Scientist: The target is the bacterial ribonuclease VapC: MILLDTNVLSELARAVPEPNVLAWAGTVTVADLCTTTITEAELRFGLALLPTGKRQAQLTQAVEMVLATVVQHRVLPFDRTAAQAYADLASARRRRGRPVDTADLQIQAIGLAHSVTAIATRNTSDFADCGIPIVNPWQAP

The starting antibody Fv, numbered sequentially along each chain, is: VH: QVQLQESGPGLVKPSQTLSLTCSFSGFKFNKPTVGVGWIRQPSGKGLEWLAHINDFFGDDYNPSLKSRLTISKDTSKNQVSLKITSVTAADTAVYFCARIDMEERAFDSWGQGTLVTVSS VL: DIQMTQSTSSLSASVGDRVTITCRASQSVENDLNWYQQKPGKAVKLLIYWASKLHSGVPSRFSGSGSGTDYTLTISSLQQEDFATYFCQQYYSEPITFGQGTKLEIK

This is the structural model for those sequences.
Amino acid sequence: MILLDTNVLSELARAVPEPNVLAWAGTVTVADLCTTTITEAELRFGLALLPTGKRQAQLTQAVEMVLATVVQHRVLPFDRTAAQAYADLASARRRRGRPVDTADLQIQAIGLAHSVTAIATRNTSDFADCGIPIVNPWQAP
Amino acid sequence: QVQLQESGPGLVKPSQTLSLTCSFSGFKFNKPTVGVGWIRQPSGKGLEWLAHINDFFGDDYNPSLKSRLTISKDTSKNQVSLKITSVTAADTAVYFCARIDMEERAFDSWGQGTLVTVSS
Amino acid sequence: DIQMTQSTSSLSASVGDRVTITCRASQSVENDLNWYQQKPGKAVKLLIYWASKLHSGVPSRFSGSGSGTDYTLTISSLQQEDFATYFCQQYYSEPITFGQGTKLEIK
């Protein structure tokens, strides 16, 4: 399972995604893709904050479609195993003096708890050193 | 400390493309709740929203100007750019970039503005 | 499009005065109404968001009120630094629109 971070999932929801991201998506099997409840929460919160209207409705529909078709509702939870992994990751980052957003650490923790094989993200520096291979779909293979 | 700064050409000839750059610091652009937008003010007139961009939800444009506007981002440089094609004297204005805080639903931090004059 | 009208373009007042600036929307904006301060040569400053919430670092003499289509910015005791142009702006629906501004001048 390859865990898609929020920025990868939102890019795939665009009408015209970045060519490098599309090329990367063409190299992976859809059945291997997942995301997290943290990513879903971030996207749904951002959508709720948009001005009321047609654009908000269209973007909401695009996110629903990507959740249904790209990850086929494989949305991994922040469970008790993830909570322990989060504590370990967050404390290690704090000891190194390199704090990272809570959401990014929670995504990494879910990845560890559910034994994902990679995390796909544009934000590679904040995901580095978590013990999971990191893929940046914006970079050429 | 949140800071935004506009840079632009100062003077542009009619029918050319106006290019503006917003350089910002003190916040993370790569969040669903943050955007950067462009607003302009012709001399002695009010404020007109032009466009904004969010790293997750993409770009949005003022419909009256949409055919001439392109907003883009360079996340690695903390920059957002605006292009306006086929400029006329009506495009002479002070141009501002501003951060959008989507939780406040407001432009909560502004640059000082850059004057662009369209003249032959 | 939602039009924002500030019926008074210019207002004269003295230091210490209580000043009220009004803004009317062409349809309900459901408190998605912001107030900004603009001074020449300076960055525009957010004062009030959500019709009545004071933005961080803004003096408590500024307050916002109103609902539906009618909104007000009040300065309870005018200071020398408060002479500026004030704009309302709605974030309820696209396109995002501003009032034309009210210039507050020294009497």

Colleague: All structures and outcomes here are computed predictions about the interface, not measurements.

Scientist: The first candidate is HC p.Phe56Asp/HC p.Met102Val/LC p.Tyr92Lys. HC Phe56 rests against target Thr6, Asn7 and Ser10, HC Met102 against target Leu49 and Leu50, and LC Tyr92 shares a backbone hydrogen bond with target Thr52. What happens?

Colleague: Computed binding goes down. The aspartate hydrogen-bonds to target Ser10 but leaves Thr6, the valine loses target Leu50, and the lysine keeps the backbone bond. Shrinking two hydrophobic side chains may bury less surface.

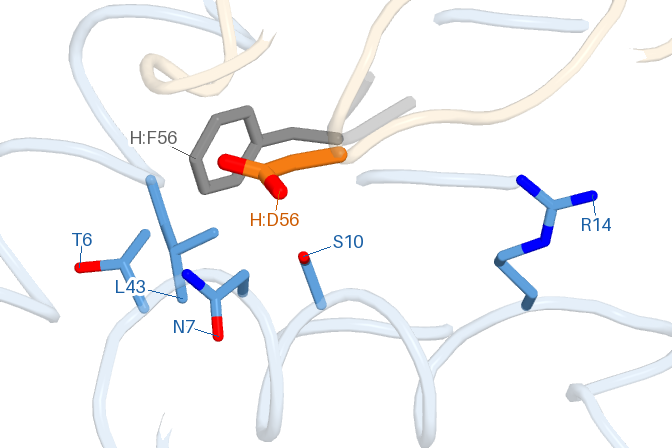
HC p.Phe56Asp, old side chain gray and new orange, beside target Thr6, Asn7 and Ser10 in blue. Dashes in these pictures mark polar contacts in a single prediction; the description keeps to bonds found in a majority of the models.

Scientist: From the start again, what about HC p.Phe56Tyr/LC p.Ile96Leu? The phenylalanine covers that same patch, and the isoleucine has no steady target contact.

Colleague: This is expected to be a stronger binder and becomes the best design so far. The tyrosine still covers target Thr6, Asn7 and Ser10, while the leucine grazes target Pro51. A hydroxyl-bearing ring plausibly suits that polar patch, though either change could be responsible.

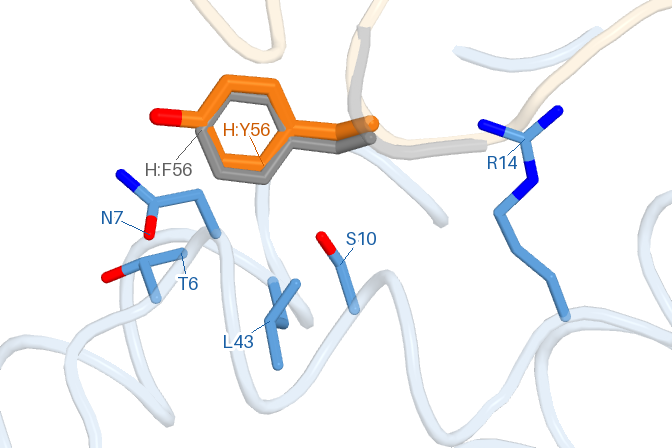
HC p.Phe56Tyr beside target Thr6, Asn7 and Ser10.

Scientist: And adding HC p.Asp60Trp/HC p.Glu104Leu? HC Asp60, in CDR-H2, forms a salt bridge with target Arg55, while HC Glu104, in CDR-H3, has no steady partner on the target.

Colleague: Computed binding goes up, so both changes carry forward. The tryptophan lies against target Leu50, Arg55 and Leu59, and CDR-L3 gains contacts with target Thr52. Burying hydrophobic surface may outweigh the salt bridges to target Arg55 lost from HC Asp60 and LC Glu94. The leucine makes no steady contact, but could help indirectly.

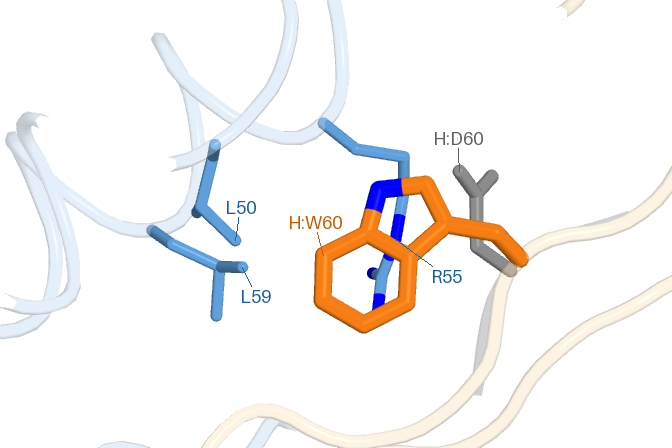
HC p.Asp60Trp with target Leu50, Arg55 and Leu59.

Scientist: Next is HC p.Phe57Leu/LC p.Tyr92Val/LC p.Ser93Lys. HC Phe57 sits on target Leu43, Gly46 and Leu47, its backbone bonding to target Arg55. Both LC residues contact target Thr52.

Colleague: That is expected to be a weaker binder than the best design so far. The leucine reaches target Leu50 but loses Leu43 and the Arg55 bond. The valine preserves the backbone bonds, and the lysine only brushes target Pro51 and Thr52. An aromatic ring may fit better over the helix at target Gly46, which has no side chain.

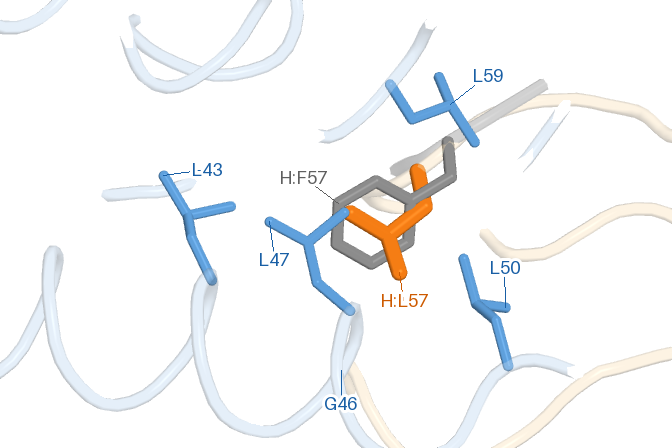
HC p.Phe57Leu with target Leu43, Gly46, Leu47 and Leu50.

Scientist: How about HC p.Pro32His/LC p.Glu94Trp? HC Pro32 grazes target Glu42, and LC Glu94 meets target Pro51 and bonds to the Thr52 backbone.

Colleague: Computed binding drops. The tryptophan keeps the glutamate's contacts, and the histidine settles against target Glu42, Phe45 and Gly46. However, HC Thr33 loses target Phe45 and HC Met102 loses target Leu49, so the added bulk may displace useful neighbours.

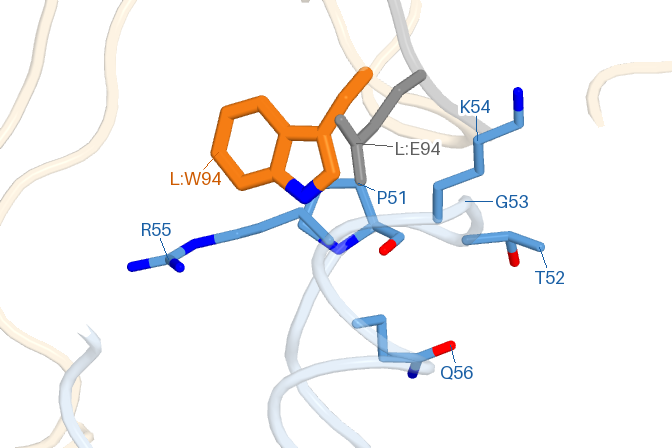
LC p.Glu94Trp beside target Pro51, Thr52 and Gly53.

Scientist: What does HC p.Tyr56Phe/HC p.Phe57Leu do? The tyrosine covers target Thr6, Asn7 and Ser10, and its neighbour covers target Leu43, Gly46 and Leu47.

Colleague: A weaker binder is expected. HC Phe56 keeps target Thr6 but shifts to Glu42 and Leu43, HC Leu57 again trades target Leu43 for Leu50, and HC Trp60 loses target Leu59. The aromatic residues of CDR-H2 seem to position one another.

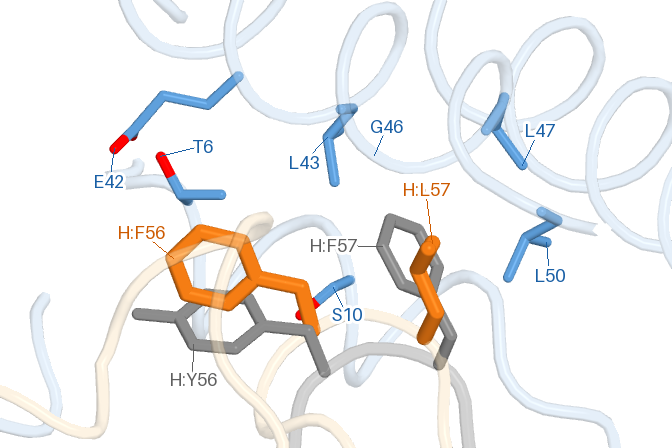
HC p.Tyr56Phe/HC p.Phe57Leu with target Thr6, Glu42, Leu43 and Leu47.

Scientist: Consider HC p.Lys31Tyr/HC p.Asp55Tyr/HC p.Met102Leu. The lysine just reaches target Asp101, the aspartate pairs with target Arg122 and bonds through its backbone to Arg14, and the methionine spans target Leu49 and Leu50.

Colleague: Computed binding goes down sharply. HC Tyr31 hydrogen-bonds to target Asp101, but HC Tyr55 exchanges both arginines for target Asn7, and the leucine holds only target Leu49. Removing an acid near two arginines may be costly, though its effect is not isolated.

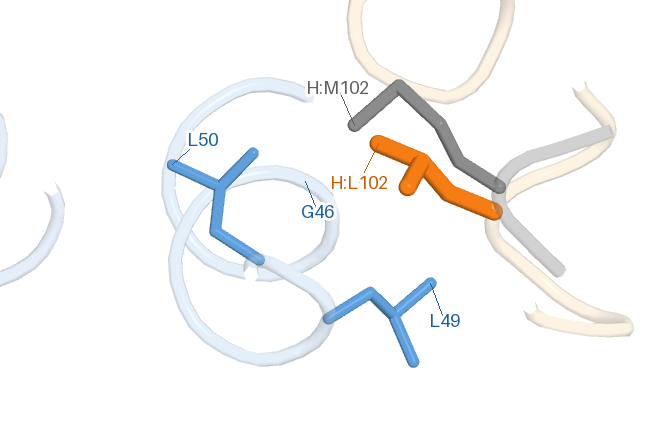
HC p.Met102Leu with target Gly46, Leu49 and Leu50.

Scientist: And HC p.Tyr56Lys/LC p.Tyr91Arg? The HC tyrosine lies on target Thr6, Asn7 and Ser10, the LC one on target Pro51.

Colleague: This is expected to be a much weaker binder. The lysine keeps target Thr6 and makes a backbone bond to Ser10, but loses Asn7. The arginine only skims target Leu49 and Pro51, and CDR-L3 loses hydrogen bonds to target Thr52. Flexible, charged chains probably cannot replace the flat faces of these rings.

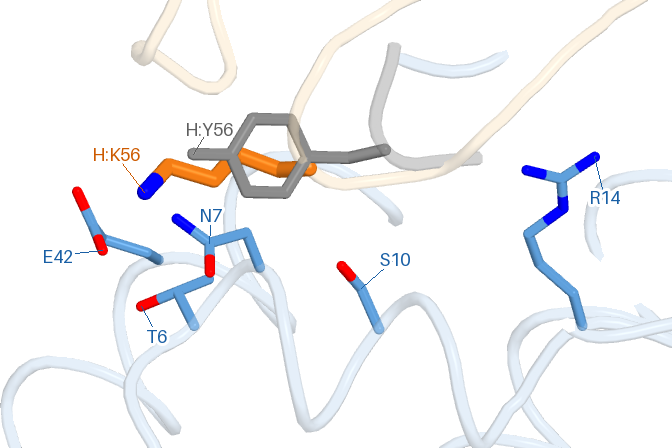
HC p.Tyr56Lys near target Thr6, Asn7, Ser10 and Arg14.

Scientist: What about HC p.Gly58Asp/HC p.Asp59Ser/LC p.Leu96Asp? HC Gly58 lightly contacts target Arg14 and Arg55, the HC Asp59 backbone bonds to target Arg55, and LC Leu96 now rests on target Pro51.

Colleague: Computed binding falls steeply. HC Asp58 gains a salt bridge to target Arg14 and the serine keeps the backbone bond, yet HC Tyr56 loses target Asn7, HC Phe57 loses its bond to target Arg55, and LC Asp96 has no steady contact. Replacing glycine may distort CDR-H2, and a charge may be unwelcome at the leucine's site.

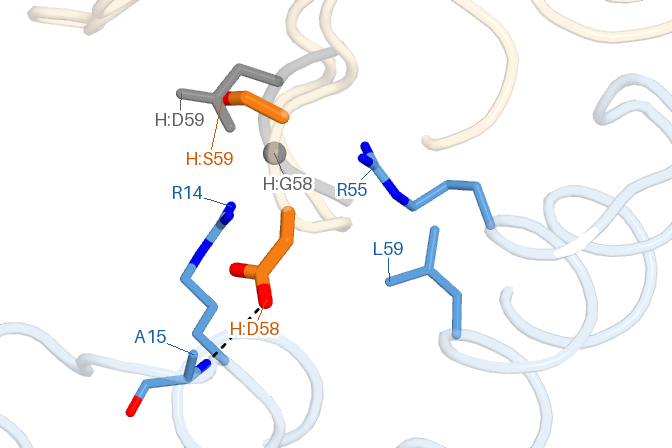
HC p.Gly58Asp/HC p.Asp59Ser with target Arg14, Ala15 and Arg55.

Scientist: Then HC p.Tyr56Phe/HC p.Glu103Asp? The tyrosine contacts target Thr6, Asn7 and Ser10, and the glutamate lies along target Phe45.

Colleague: A much weaker binder is expected. The phenylalanine keeps the same partners, while the shorter aspartate only grazes target Phe45 and Leu49. Lost reach or the missing hydroxyl could matter, but the contacts hardly explain so large a drop.

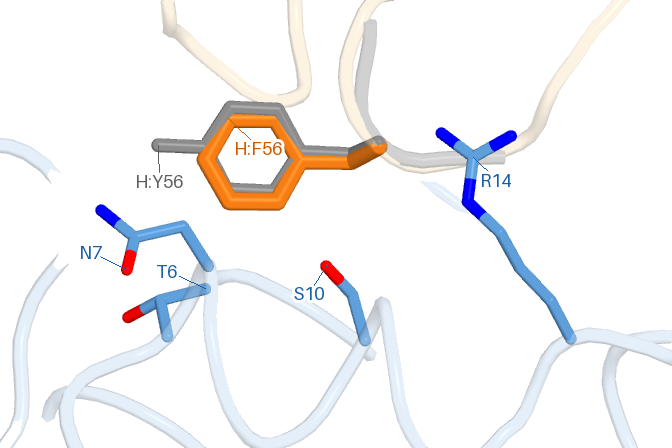
HC p.Tyr56Phe beside target Thr6, Asn7 and Ser10.

Scientist: How does HC p.Gly58Gln/HC p.Glu103Tyr fare? The glycine brushes target Arg14 and Arg55, and the glutamate has that contact with target Phe45.

Colleague: Computed binding goes down a long way. The glutamine meets target Leu59 and the tyrosine scarcely reaches target Leu49, while HC Phe57 leaves target Leu43, Gly46 and Leu47 for Arg14. Both candidates replacing HC Gly58 disturb its neighbours, suggesting that the loop needs glycine's small size or flexibility.

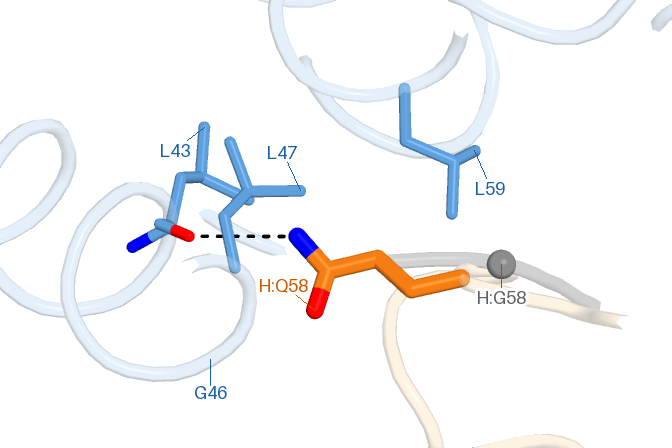
HC p.Gly58Gln with target Leu43, Gly46, Leu47 and Leu59, the old binder overlaid on the new pose.

Scientist: What of HC p.Asn54Trp/LC p.Tyr91Val? The asparagine makes slight contact with target Arg14, and the tyrosine leans on target Pro51.

Colleague: It is expected to be a weaker binder. The tryptophan merely skims target Leu50, the valine has no steady contact, and HC Phe57 and LC Tyr92 each lose a hydrogen bond to the target. Valine is probably too short to reach the proline.

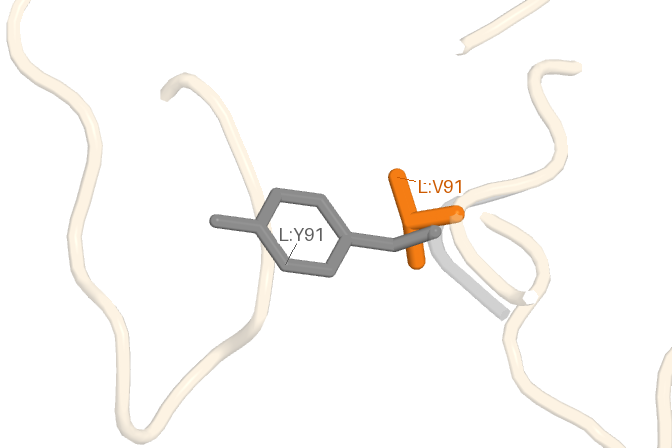
LC p.Tyr91Val, the old binder overlaid on the new pose, with no target residue close enough to draw.

Scientist: And HC p.Met102Leu/LC p.Tyr91Lys? Between them, the old residues cover target Leu49, Leu50 and Pro51.

Colleague: Here computed binding drops greatly. The leucine retains only target Leu49, the lysine finds no steady partner, and LC Tyr92 loses its bonds to target Thr52. Each replacement of LC Tyr91 comes with fewer bonds there, so its ring may hold CDR-L3 in place.

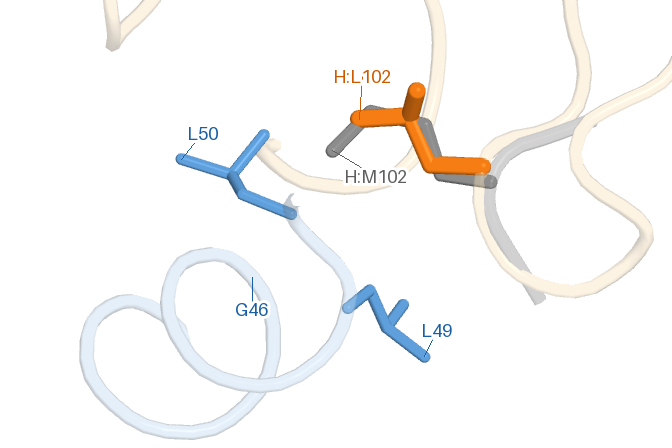
HC p.Met102Leu beside target Gly46, Leu49 and Leu50.

Scientist: Suppose the changes are HC p.Tyr56Arg/HC p.Glu103Arg/LC p.Ser93Met. The tyrosine meets target Thr6, Asn7 and Ser10, the glutamate target Phe45, and the serine target Thr52.

Colleague: That candidate is expected to be a far weaker binder. Both arginines keep the old contacts, and the methionine brushes target Pro51 and Thr52, so contacts alone explain little. Positive charge near target Arg14 is one possible cost.

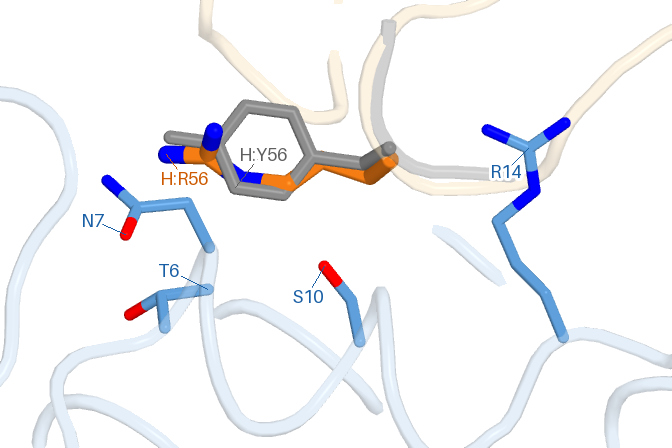
HC p.Tyr56Arg near target Thr6, Asn7, Ser10 and Arg14.

Scientist: What about HC p.Pro32Ala/HC p.Gly35Ala/LC p.Glu94Ala? The proline grazes target Glu42, the glycine has no steady contact, and the glutamate meets target Pro51 and bonds to the Thr52 backbone.

Colleague: Computed binding goes up, and these changes are kept. HC Ala32 lightly touches target Glu42 and Gly46, LC Ala94 skims target Pro51 and Thr52, and HC Ala35 has no steady contact. HC Phe57 gains target Leu50 and LC Tyr92 settles against target Thr52, although LC Ser93 and Leu96 lose contacts. The alanines may let the loops seat better, but the contacts give no clear explanation.

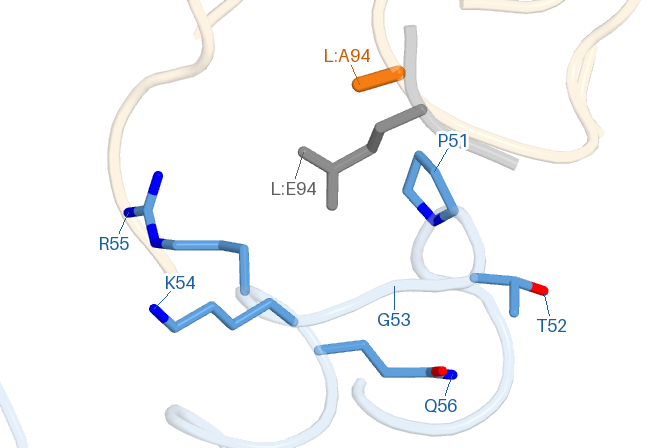
LC p.Glu94Ala beside target Pro51, Thr52 and Gly53.

Scientist: Which design is best overall?

Colleague: The one carrying HC p.Pro32Ala/HC p.Gly35Ala/HC p.Phe56Tyr/HC p.Asp60Trp/HC p.Glu104Leu/LC p.Glu94Ala/LC p.Ile96Leu. It is expected to be a much stronger binder than the start, and its interface is predicted with confidence. Its sequence is: VH: QVQLQESGPGLVKPSQTLSLTCSFSGFKFNKATVAVGWIRQPSGKGLEWLAHINDYFGDWYNPSLKSRLTISKDTSKNQVSLKITSVTAADTAVYFCARIDMELRAFDSWGQGTLVTVSS VL: DIQMTQSTSSLSASVGDRVTITCRASQSVENDLNWYQQKPGKAVKLLIYWASKLHSGVPSRFSGSGSGTDYTLTISSLQQEDFATYFCQQYYSAPLTFGQGTKLEIK

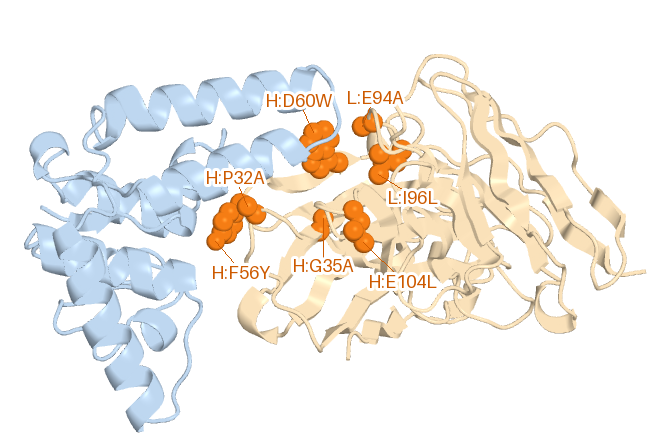
The final complex, with the target pale blue, the binder pale orange and side chains that differ from the start as orange spheres.

Scientist: So what does this target want from a binder?

Colleague: The predictions favor an aromatic CDR-H2: HC Tyr56 on target Thr6, Asn7 and Ser10, HC Phe57 over the helix around target Gly46, and HC Trp60 across target Leu50, Arg55 and Leu59. In CDR-H3 they favor long side chains, with HC Met102 on target Leu49, HC Glu103 on target Phe45, and HC Arg105 bonding to the target backbone at Leu49 and Leu50. LC Tyr91 supplies a ring for target Pro51, while the LC Tyr92 backbone holds target Thr52. Small residues are favored at HC 32, HC 58 and LC 94.

The predictions disfavor charges at HC 56, LC 91 and LC 96, leucine at HC 57, and replacing HC Asp55 or Gly58, even when a new salt bridge appears. Because every candidate combines changes, these preferences for individual positions remain inferences.